# Swapping side chains on a minibinder against an HPF/RaiA family protein

The target was an HPF/RaiA family ribosome-associated protein from Myxococcia.

Target sequence: MKLTIRARRLELSPELRAQLQRRLDFALGRLATAIRAVDVTIVDTNGPRGGEDKQCRIQVRGPAINEIVIEHVGTDVLSTVSLAAERAGRAVARSLSRRRAFAPALAT

Starting minibinder: MKTFKEALEELAEEFKKDPSEFSKQVADYISYILNKGEKEGIEKLKNFAEFYAEEKGKNTKAYKKIMKILKKFEQ

Predicted structure:
């Protein structure tokens, strides 16, 4: 599983980047055999104005799943990415369950 | 003495007793760590300890147990 985290119009401290990686691993790590790549993009849309101005997009790709895209907007980076990661994990798990239903002979 | 695997198995069973969604997710994540082998499992447990401290705090029984496991096997 290859994980890429990109930020636009904001800086991710090494500490915040490590926190984001831990959250993504907690949500997606157990699904890693089905995931080839996870791309996380975080954008600050309002800058100094504040509010719900952190946009997170998580794109998950893998050989056993259709491409999954999660978008979420929030007020701070850590909570916004954490919620998006949880949604991404549920989406991957649902995709894998549907795939097992279509190939029961392989799973016996 | 307990092995690293036995210590994690006990930890996962403790989380399984709590019906909350968070505790179920933690138990699943510990089971995932168990399947990585001891060297990678220890590294994953270190990262998980930091996550757990952020989420639930360092003054919890679970965090203290995780740190005891790490101190014993983190050679």
């Amino acid at each position: 599983m290859k994980l890429t985290i990109r930020a636009r119009r904001l800086e991710l401290s090494p500490e915040l980047r490590a926190q984001l990686q831990r959250r993504l691993d907690f949500a997606l790590g157990r699904l890693a055999t089905a995931i080839r790549a996870v791309d996380v993009t975080i954008v600050d849309t309002n800058g100094p104005r504040g509010g719900e101005d952190k946009q997170c997009r998580i794109q998950v790709r893998g050989p056993a799943i259709n491409e999954i895209v999660i978008e979420h907007v929030g007020t701070d980076v850590l909570s916004t990415v954490s919620l998006a990661a949880e949604r991404a994990g549920r989406a991957v798990a649902r995709s894998l369950s549907r795939r097992r239903a279509f190939a029961p002979a392989l799973a016996t | 003495m307990k092995t690293f695997k036995e210590a994690l198995e006990e930890l996962a069973e403790e989380f399984k007793k709590d019906p909350s969604e968070f505790s179920k997710q933690v138990a699943d994540y510990i089971s995932y760590i168990l399947n990585k082998g001891e060297k990678e499992g220890i590294e994953k447990l270190k990262n998980f300890a930091e996550f757990y401290a952020e989420e639930k705090g360092k003054n919890t029984k679970a965090y203290k147990k995780i740190m005891k496991i790490l101190k014993k096997f983190e050679q």

Every structure and outcome here was computed, and none was confirmed by experiment.

## Phe51Pro

We began in the binder's third helix with Phe51Pro, replacing a ring that lay against the target's Arg22, Arg23 and Phe26. With this swap, the predicted association seemed to deteriorate sharply. The variant could not be placed reliably on the target, probably because proline both removed the ring and disrupted the helix.

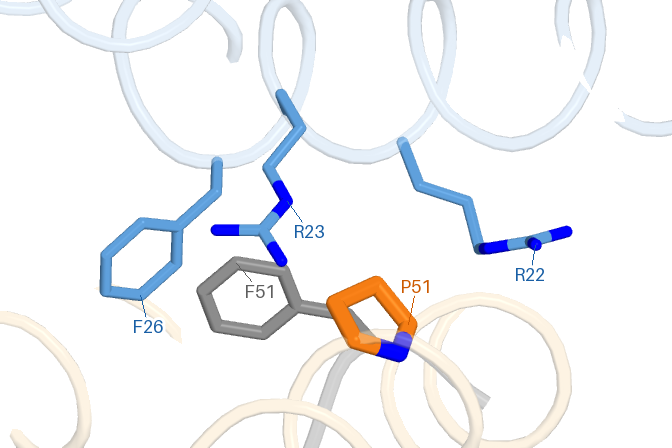
Phe51Pro laid onto the earlier design's pose, with the old side chain gray, the new one orange, and target Arg22, Arg23 and Phe26 blue. Only one of the repeated predictions is pictured each time, with dashes for its possible hydrogen bonds; the text follows the consensus of the predictions, so the two can differ.

## Tyr32Leu/Glu54Pro

Next came Tyr32Leu/Glu54Pro. The binder's Tyr32, in helix two, touched target Gly29 and Arg30 and hydrogen-bonded to the glycine's backbone. Its Glu54, in helix three, met target Gln19 and formed salt bridges with Arg22 and Arg23. Against the starting design, the pair greatly lowered predicted affinity. No trustworthy binding arrangement emerged. A helical proline was again a suspect, though neither swap was tested alone.

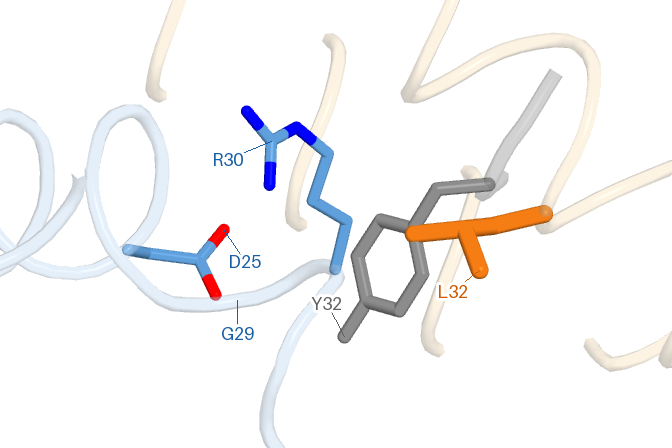
Tyr32Leu laid onto the earlier design's pose, with target Asp25, Gly29 and Arg30.

## Tyr32Trp

Tyr32Trp enlarged that same ring beside target Gly29 and Arg30. As a result, predicted affinity was neither gained nor lost, and tyrosine stayed. Tryptophan covered both residues without the backbone hydrogen bond, suggesting that the aromatic surface mattered more than the hydroxyl.

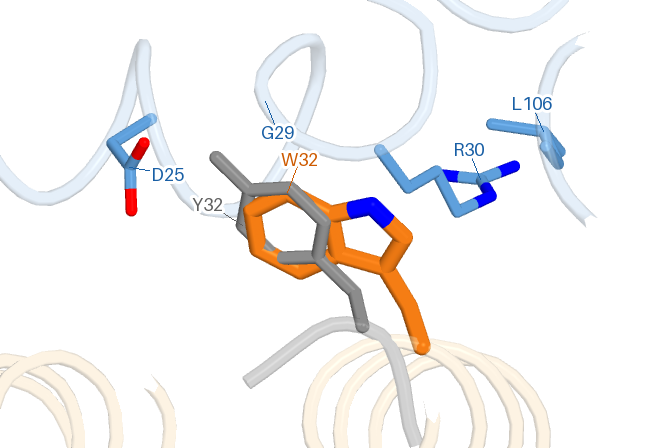
Tyr32Trp with target Asp25, Gly29, Arg30 and Leu106.

## Phe48Leu

The binder's Phe48, in helix three, rested on target Phe26, and the next entry was Phe48Leu. Predicted affinity worsened, so the swap was dropped. Leucine still reached Phe26, but a smaller, nonaromatic side chain probably fitted that ring less well.

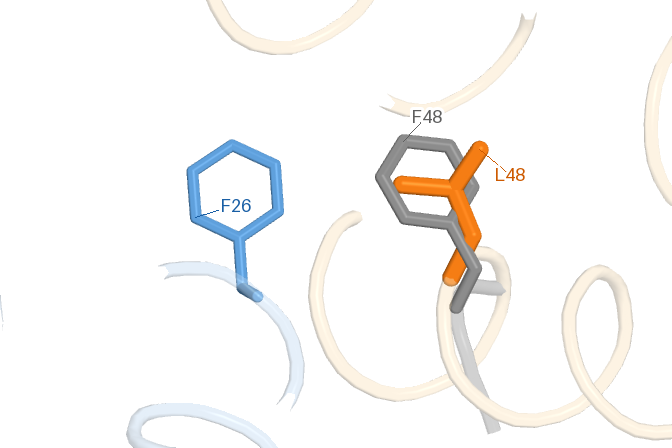
Phe48Leu with target Phe26.

## Asp28Ser

In helix two, the binder's Asp28 only grazed target Arg30. The thing to know about Asp28Ser is that it left the modelled interaction essentially alone. Serine made equally little contact, so the aspartate's charge had apparently contributed little. The starting design remained the current lead.

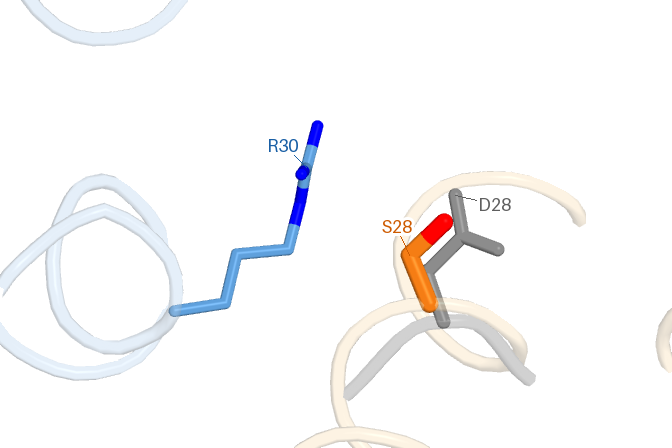
Asp28Ser with target Arg30.

## Glu50Leu

The binder's Glu50, in helix three, leaned on target Arg22 without forming a salt bridge. After Glu50Leu, the modelled interface was plausibly more stable, and this variant became the current lead. Leucine touched the same arginine. Arginine carries a hydrocarbon stretch beneath its charged tip, which may have suited a nonpolar neighbor, and leucine also sits comfortably in helices.

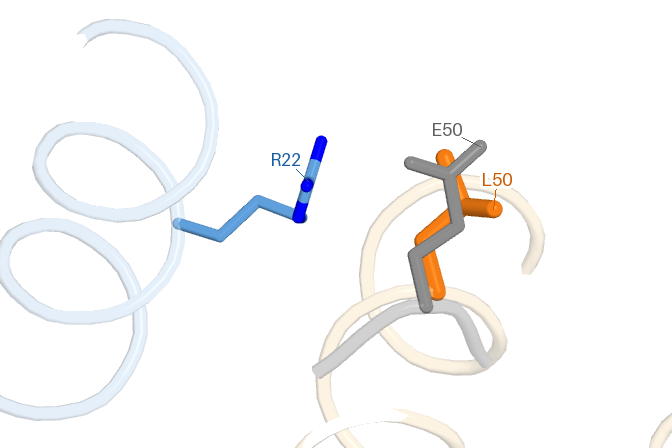
Glu50Leu with target Arg22.

## Asn47Gly

One helical turn away, the binder's Asn47 now only brushed target Arg22. With Asn47Gly, the predicted association seemed to hold. Glycine's contact was also marginal, so there was presumably little to lose. The current lead kept its asparagine.

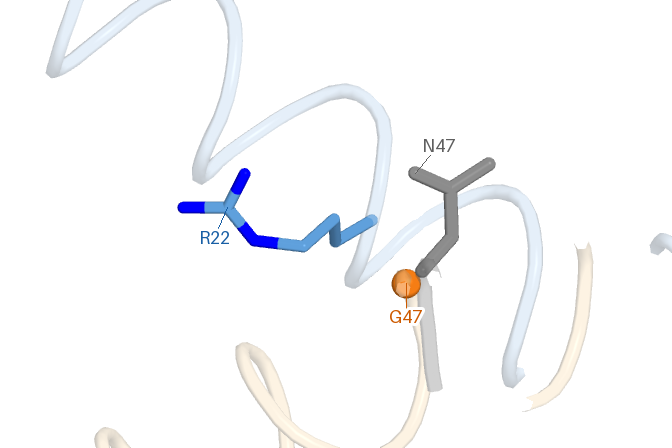
Asn47Gly with target Arg22.

## Val26Trp/Glu55Asp

Val26Trp/Glu55Asp changed a helix-two valine touching target Phe26 and a helix-three glutamate bridging to target Arg23. With the current lead as baseline, predicted affinity fell steeply. The complex was too uncertain to read contacts from. Tryptophan might have crowded the interface, or the shorter aspartate might have fallen short of its partner.

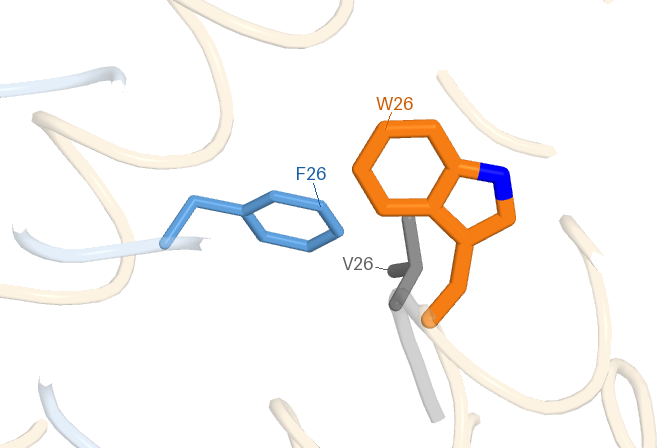
Val26Trp with target Phe26.

## Phe51Ile

Phe51Ile brought us back to the ring against target Arg22, Arg23 and Phe26. The result was no clear gain or loss of computed affinity, and the swap was not kept. Isoleucine reached all three residues. The binder's Glu54 lost its bridge to target Arg22, while its Glu55 gained packing against Arg23. An aromatic ring was apparently optional here.

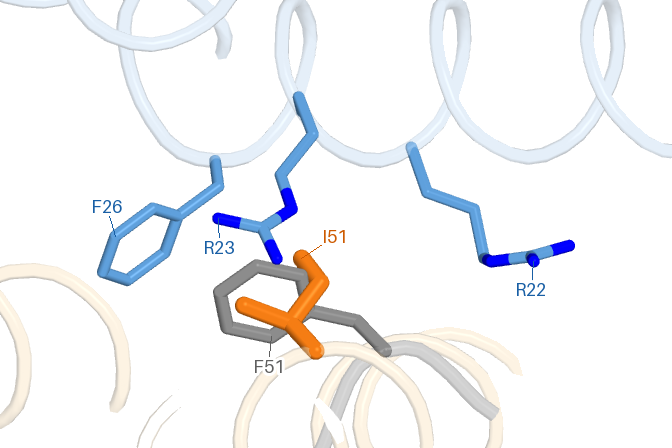
Phe51Ile with target Arg22, Arg23 and Phe26.

## Asp28Leu/Gln75Asn

The next entry was Asp28Leu/Gln75Asn. The binder's Asp28 skimmed target Arg30, and its terminal Gln75 had no consistent partner on the target. Predicted affinity improved, and both swaps joined Glu50Leu in the current lead. Leu28 settled against Arg30, and the binder's Gln25 gained a hydrogen bond to that arginine, while Asn75 stayed uninvolved. The contacts suggested better packing around Arg30, but the two swaps were never separated.

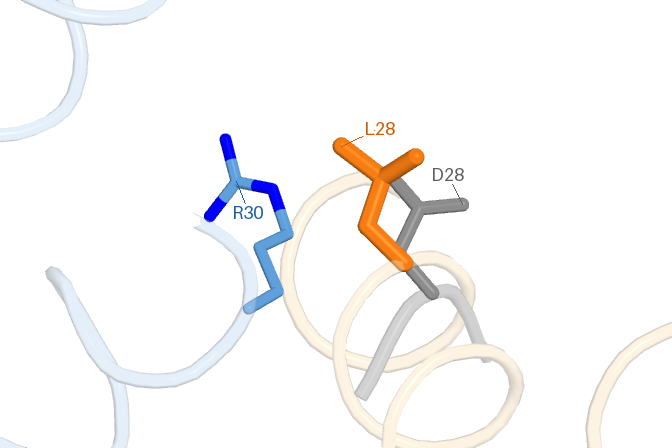
Asp28Leu with target Arg30.

## Phe22Met/Tyr32Ile

Phe22Met/Tyr32Ile removed two rings from the binder's second helix: Phe22 lay on target Phe26, and Tyr32 on target Gly29 and Arg30. What matters about this pair is that it greatly weakened the predicted interaction. Methionine still met Phe26, but isoleucine reached only Arg30, and the binder's Glu54 lost its bridge to target Arg23. Losing either broad ring could have loosened the fit.

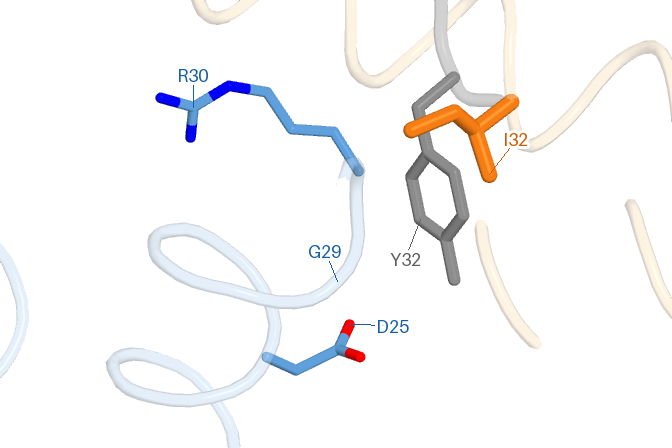
Tyr32Ile with target Asp25, Gly29 and Arg30.

## Lys44His

The binder's Lys44, in helix three, formed a salt bridge with target Asp25. After Lys44His, the computed interface was plausibly less stable than the current lead's. Histidine hardly reached the aspartate. Being shorter and mostly uncharged at neutral pH, it was probably a poor substitute for lysine.

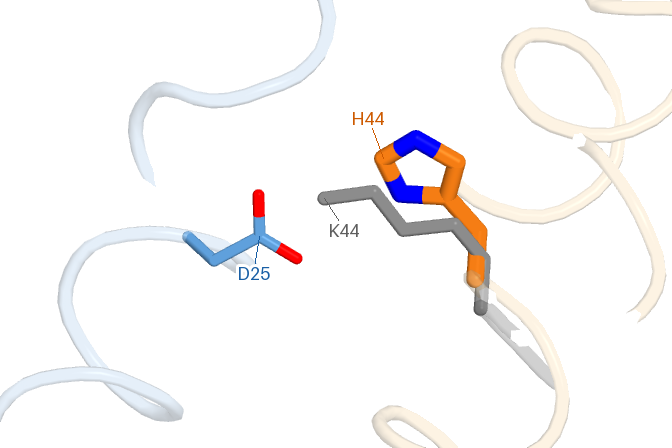
Lys44His with target Asp25.

## Glu9Gln/Gln25Asp

The binder's Glu9, in helix one, made no lasting target contact, while its Gln25, in helix two, touched target Phe26 and hydrogen-bonded to Arg30. With Glu9Gln/Gln25Asp, the modelled association seemed unchanged, and the current lead stood. Gln9 stayed out of the interface. The new aspartate kept the Phe26 contact and traded the hydrogen bond for a salt bridge to target Arg90, perhaps an even exchange.

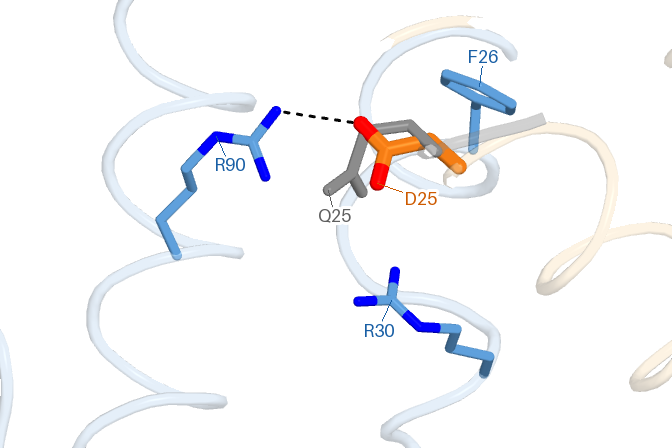
Gln25Asp with target Phe26, Arg30 and Arg90.

## Asn47Gly, revisited

In the current lead, the binder's Asn47 now sat against target Arg22. From this baseline too, Asn47Gly kept predicted affinity about level and was not adopted. Glycine scarcely touched the arginine, which suggested that even the closer asparagine contact added little.

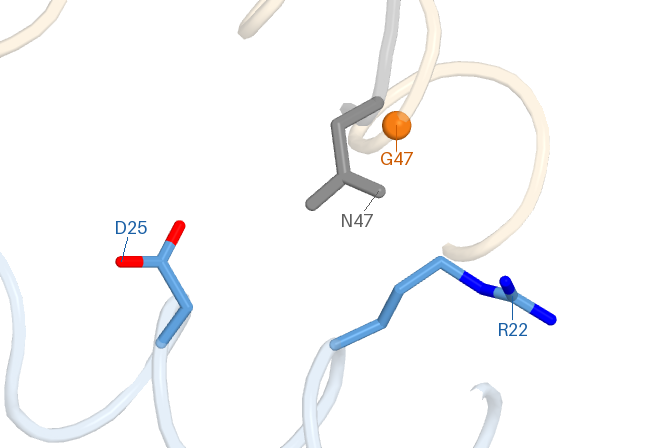
Asn47Gly with target Arg22 and Asp25.

## Gln25Asp

Gln25Asp then came alone, replacing the glutamine that engaged target Phe26 and Arg30. Expected affinity was neither gained nor lost, so glutamine stayed. Aspartate still touched Phe26, but this time lay near the like-charged target Glu86, with no bridge to Arg90. That cast doubt on the even exchange: more likely, none of this position's polar contacts was decisive.

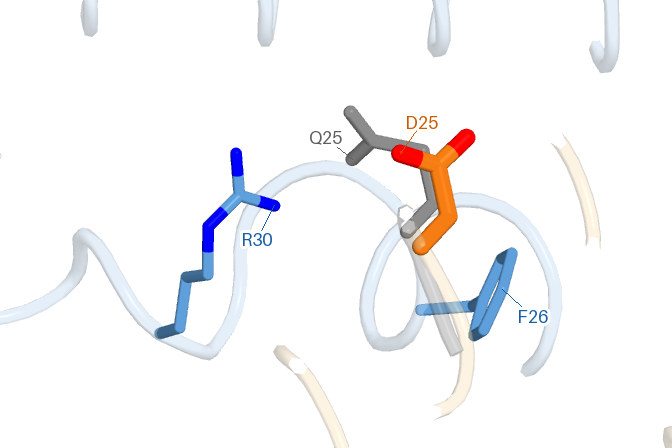
Gln25Asp with target Phe26 and Arg30.

## Tyr29Leu/Lys44Gln

Then came Tyr29Leu/Lys44Gln. The binder's Tyr29, in helix two, lay across target Asp25 and Phe26 and hydrogen-bonded to that aspartate, which was also Lys44's salt-bridge partner. Predicted affinity worsened drastically relative to the current lead. Leucine retained only Phe26, and glutamine found no regular contact. Depriving target Asp25 of both partners was the likely cause, though each swap's share was unknown.

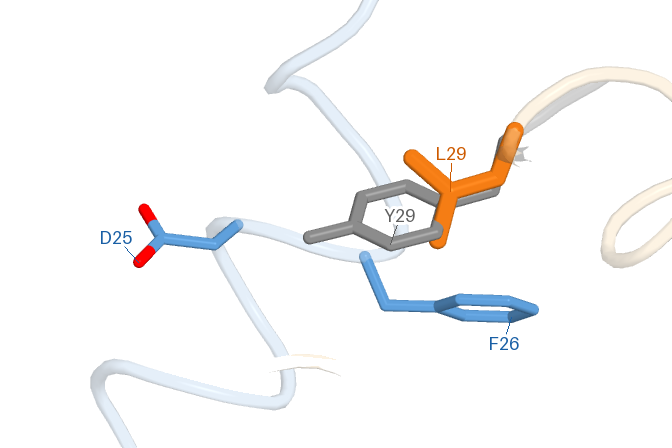
Tyr29Leu with target Asp25 and Phe26.

## Phe51Leu/Glu54Phe

Phe51Leu/Glu54Phe altered two binder residues facing target Arg22 and Arg23: the ring that also touched target Phe26, and the bridging glutamate that also touched target Gln19. The point to remember is that the modelled interaction became far weaker than the current lead's. Leucine kept Arg23 and Phe26 but lost Arg22, while the new phenylalanine merely grazed Gln19 and Arg23. The binder's Gln25 also lost its hydrogen bond to target Arg30. Removing both charge pairing and packing around the arginines probably contributed.

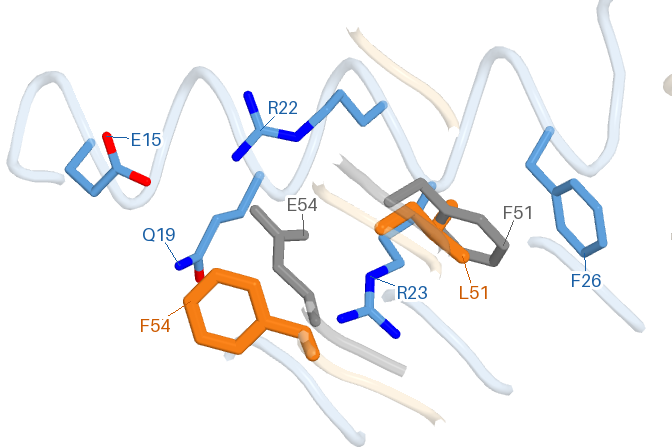
Phe51Leu/Glu54Phe with target Glu15, Gln19, Arg22, Arg23 and Phe26.

## Phe51Trp/Glu55Gln

Phe51Trp/Glu55Gln enlarged the ring against target Arg22, Arg23 and Phe26 and neutralized a glutamate paired with Arg23. Afterward, the predicted interface was plausibly far less stable than the current lead's. Tryptophan kept all three contacts, but glutamine hardly met Arg23, and the binder's Phe22 came away from target Phe26. The lost salt bridge, the added bulk, or both could have been responsible.

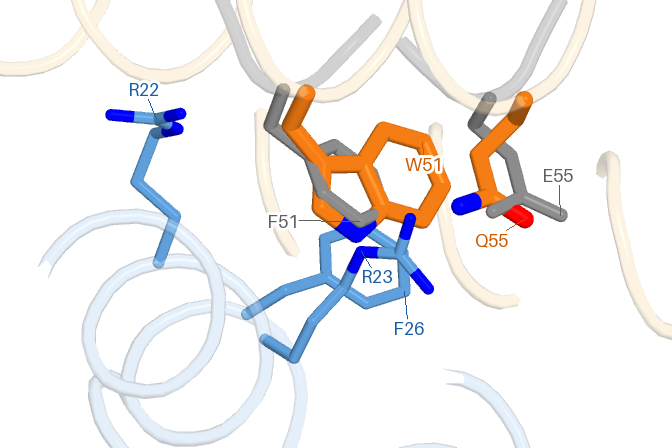
Phe51Trp/Glu55Gln with target Arg22, Arg23 and Phe26.

## Val26Ala

Val26Ala trimmed the binder's valine beside target Phe26. With this swap, the computed association seemed to hold, and the current lead was retained. Alanine still touched the ring, and the binder's Glu54 added packing against target Arg23. A small side chain apparently sufficed.

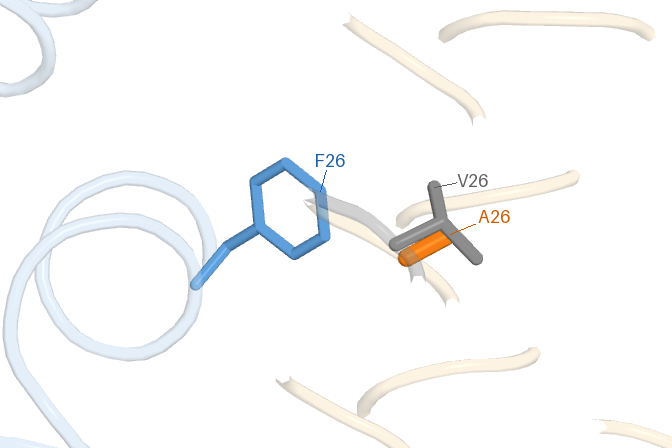
Val26Ala with target Phe26.

## What the predictions favored

The best design carried Asp28Leu/Glu50Leu/Gln75Asn. It was predicted to bind far better than the start, and its interface was modelled with confidence.

Final sequence: MKTFKEALEELAEEFKKDPSEFSKQVALYISYILNKGEKEGIEKLKNFALFYAEEKGKNTKAYKKIMKILKKFEN

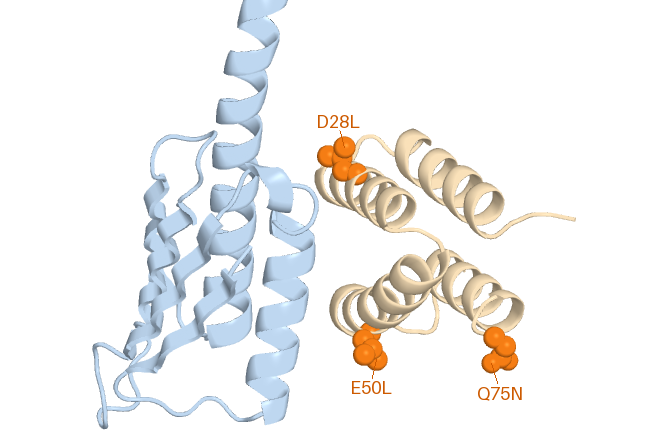
The whole final complex, with the target pale blue, the binder pale orange, and side chains that differ from the start as orange spheres.

The predictions favored a nonpolar cluster around target Phe26, built from the binder's Phe22, Val26, Tyr29, Phe48 and Phe51. Position 48 preferred phenylalanine to leucine, whereas 51 accepted isoleucine and 26 accepted alanine. At binder position 32, either tyrosine or tryptophan served to cover target Gly29 and Arg30.

Around that cluster, they favored polar partners for the target's charges: Lys44 and Tyr29 for target Asp25, and Glu54 and Glu55 for the target's Arg22 and Arg23 pair. Of these four, only Lys44 was tested alone. Where a binder acid sat beside a target arginine without bridging to it, leucine was favored, at position 50 on its own and at 28 alongside Gln75Asn. Binder positions 25 and 47 tolerated the swaps tried.

The predictions argued against proline in the contact helices and against giving up the salt bridge to target Asp25. More tentatively, because these swaps came in pairs, they also argued against tryptophan at binder positions 26 or 51, removing the rings at 22, 29 or 32, and replacing the glutamates at 54 or 55.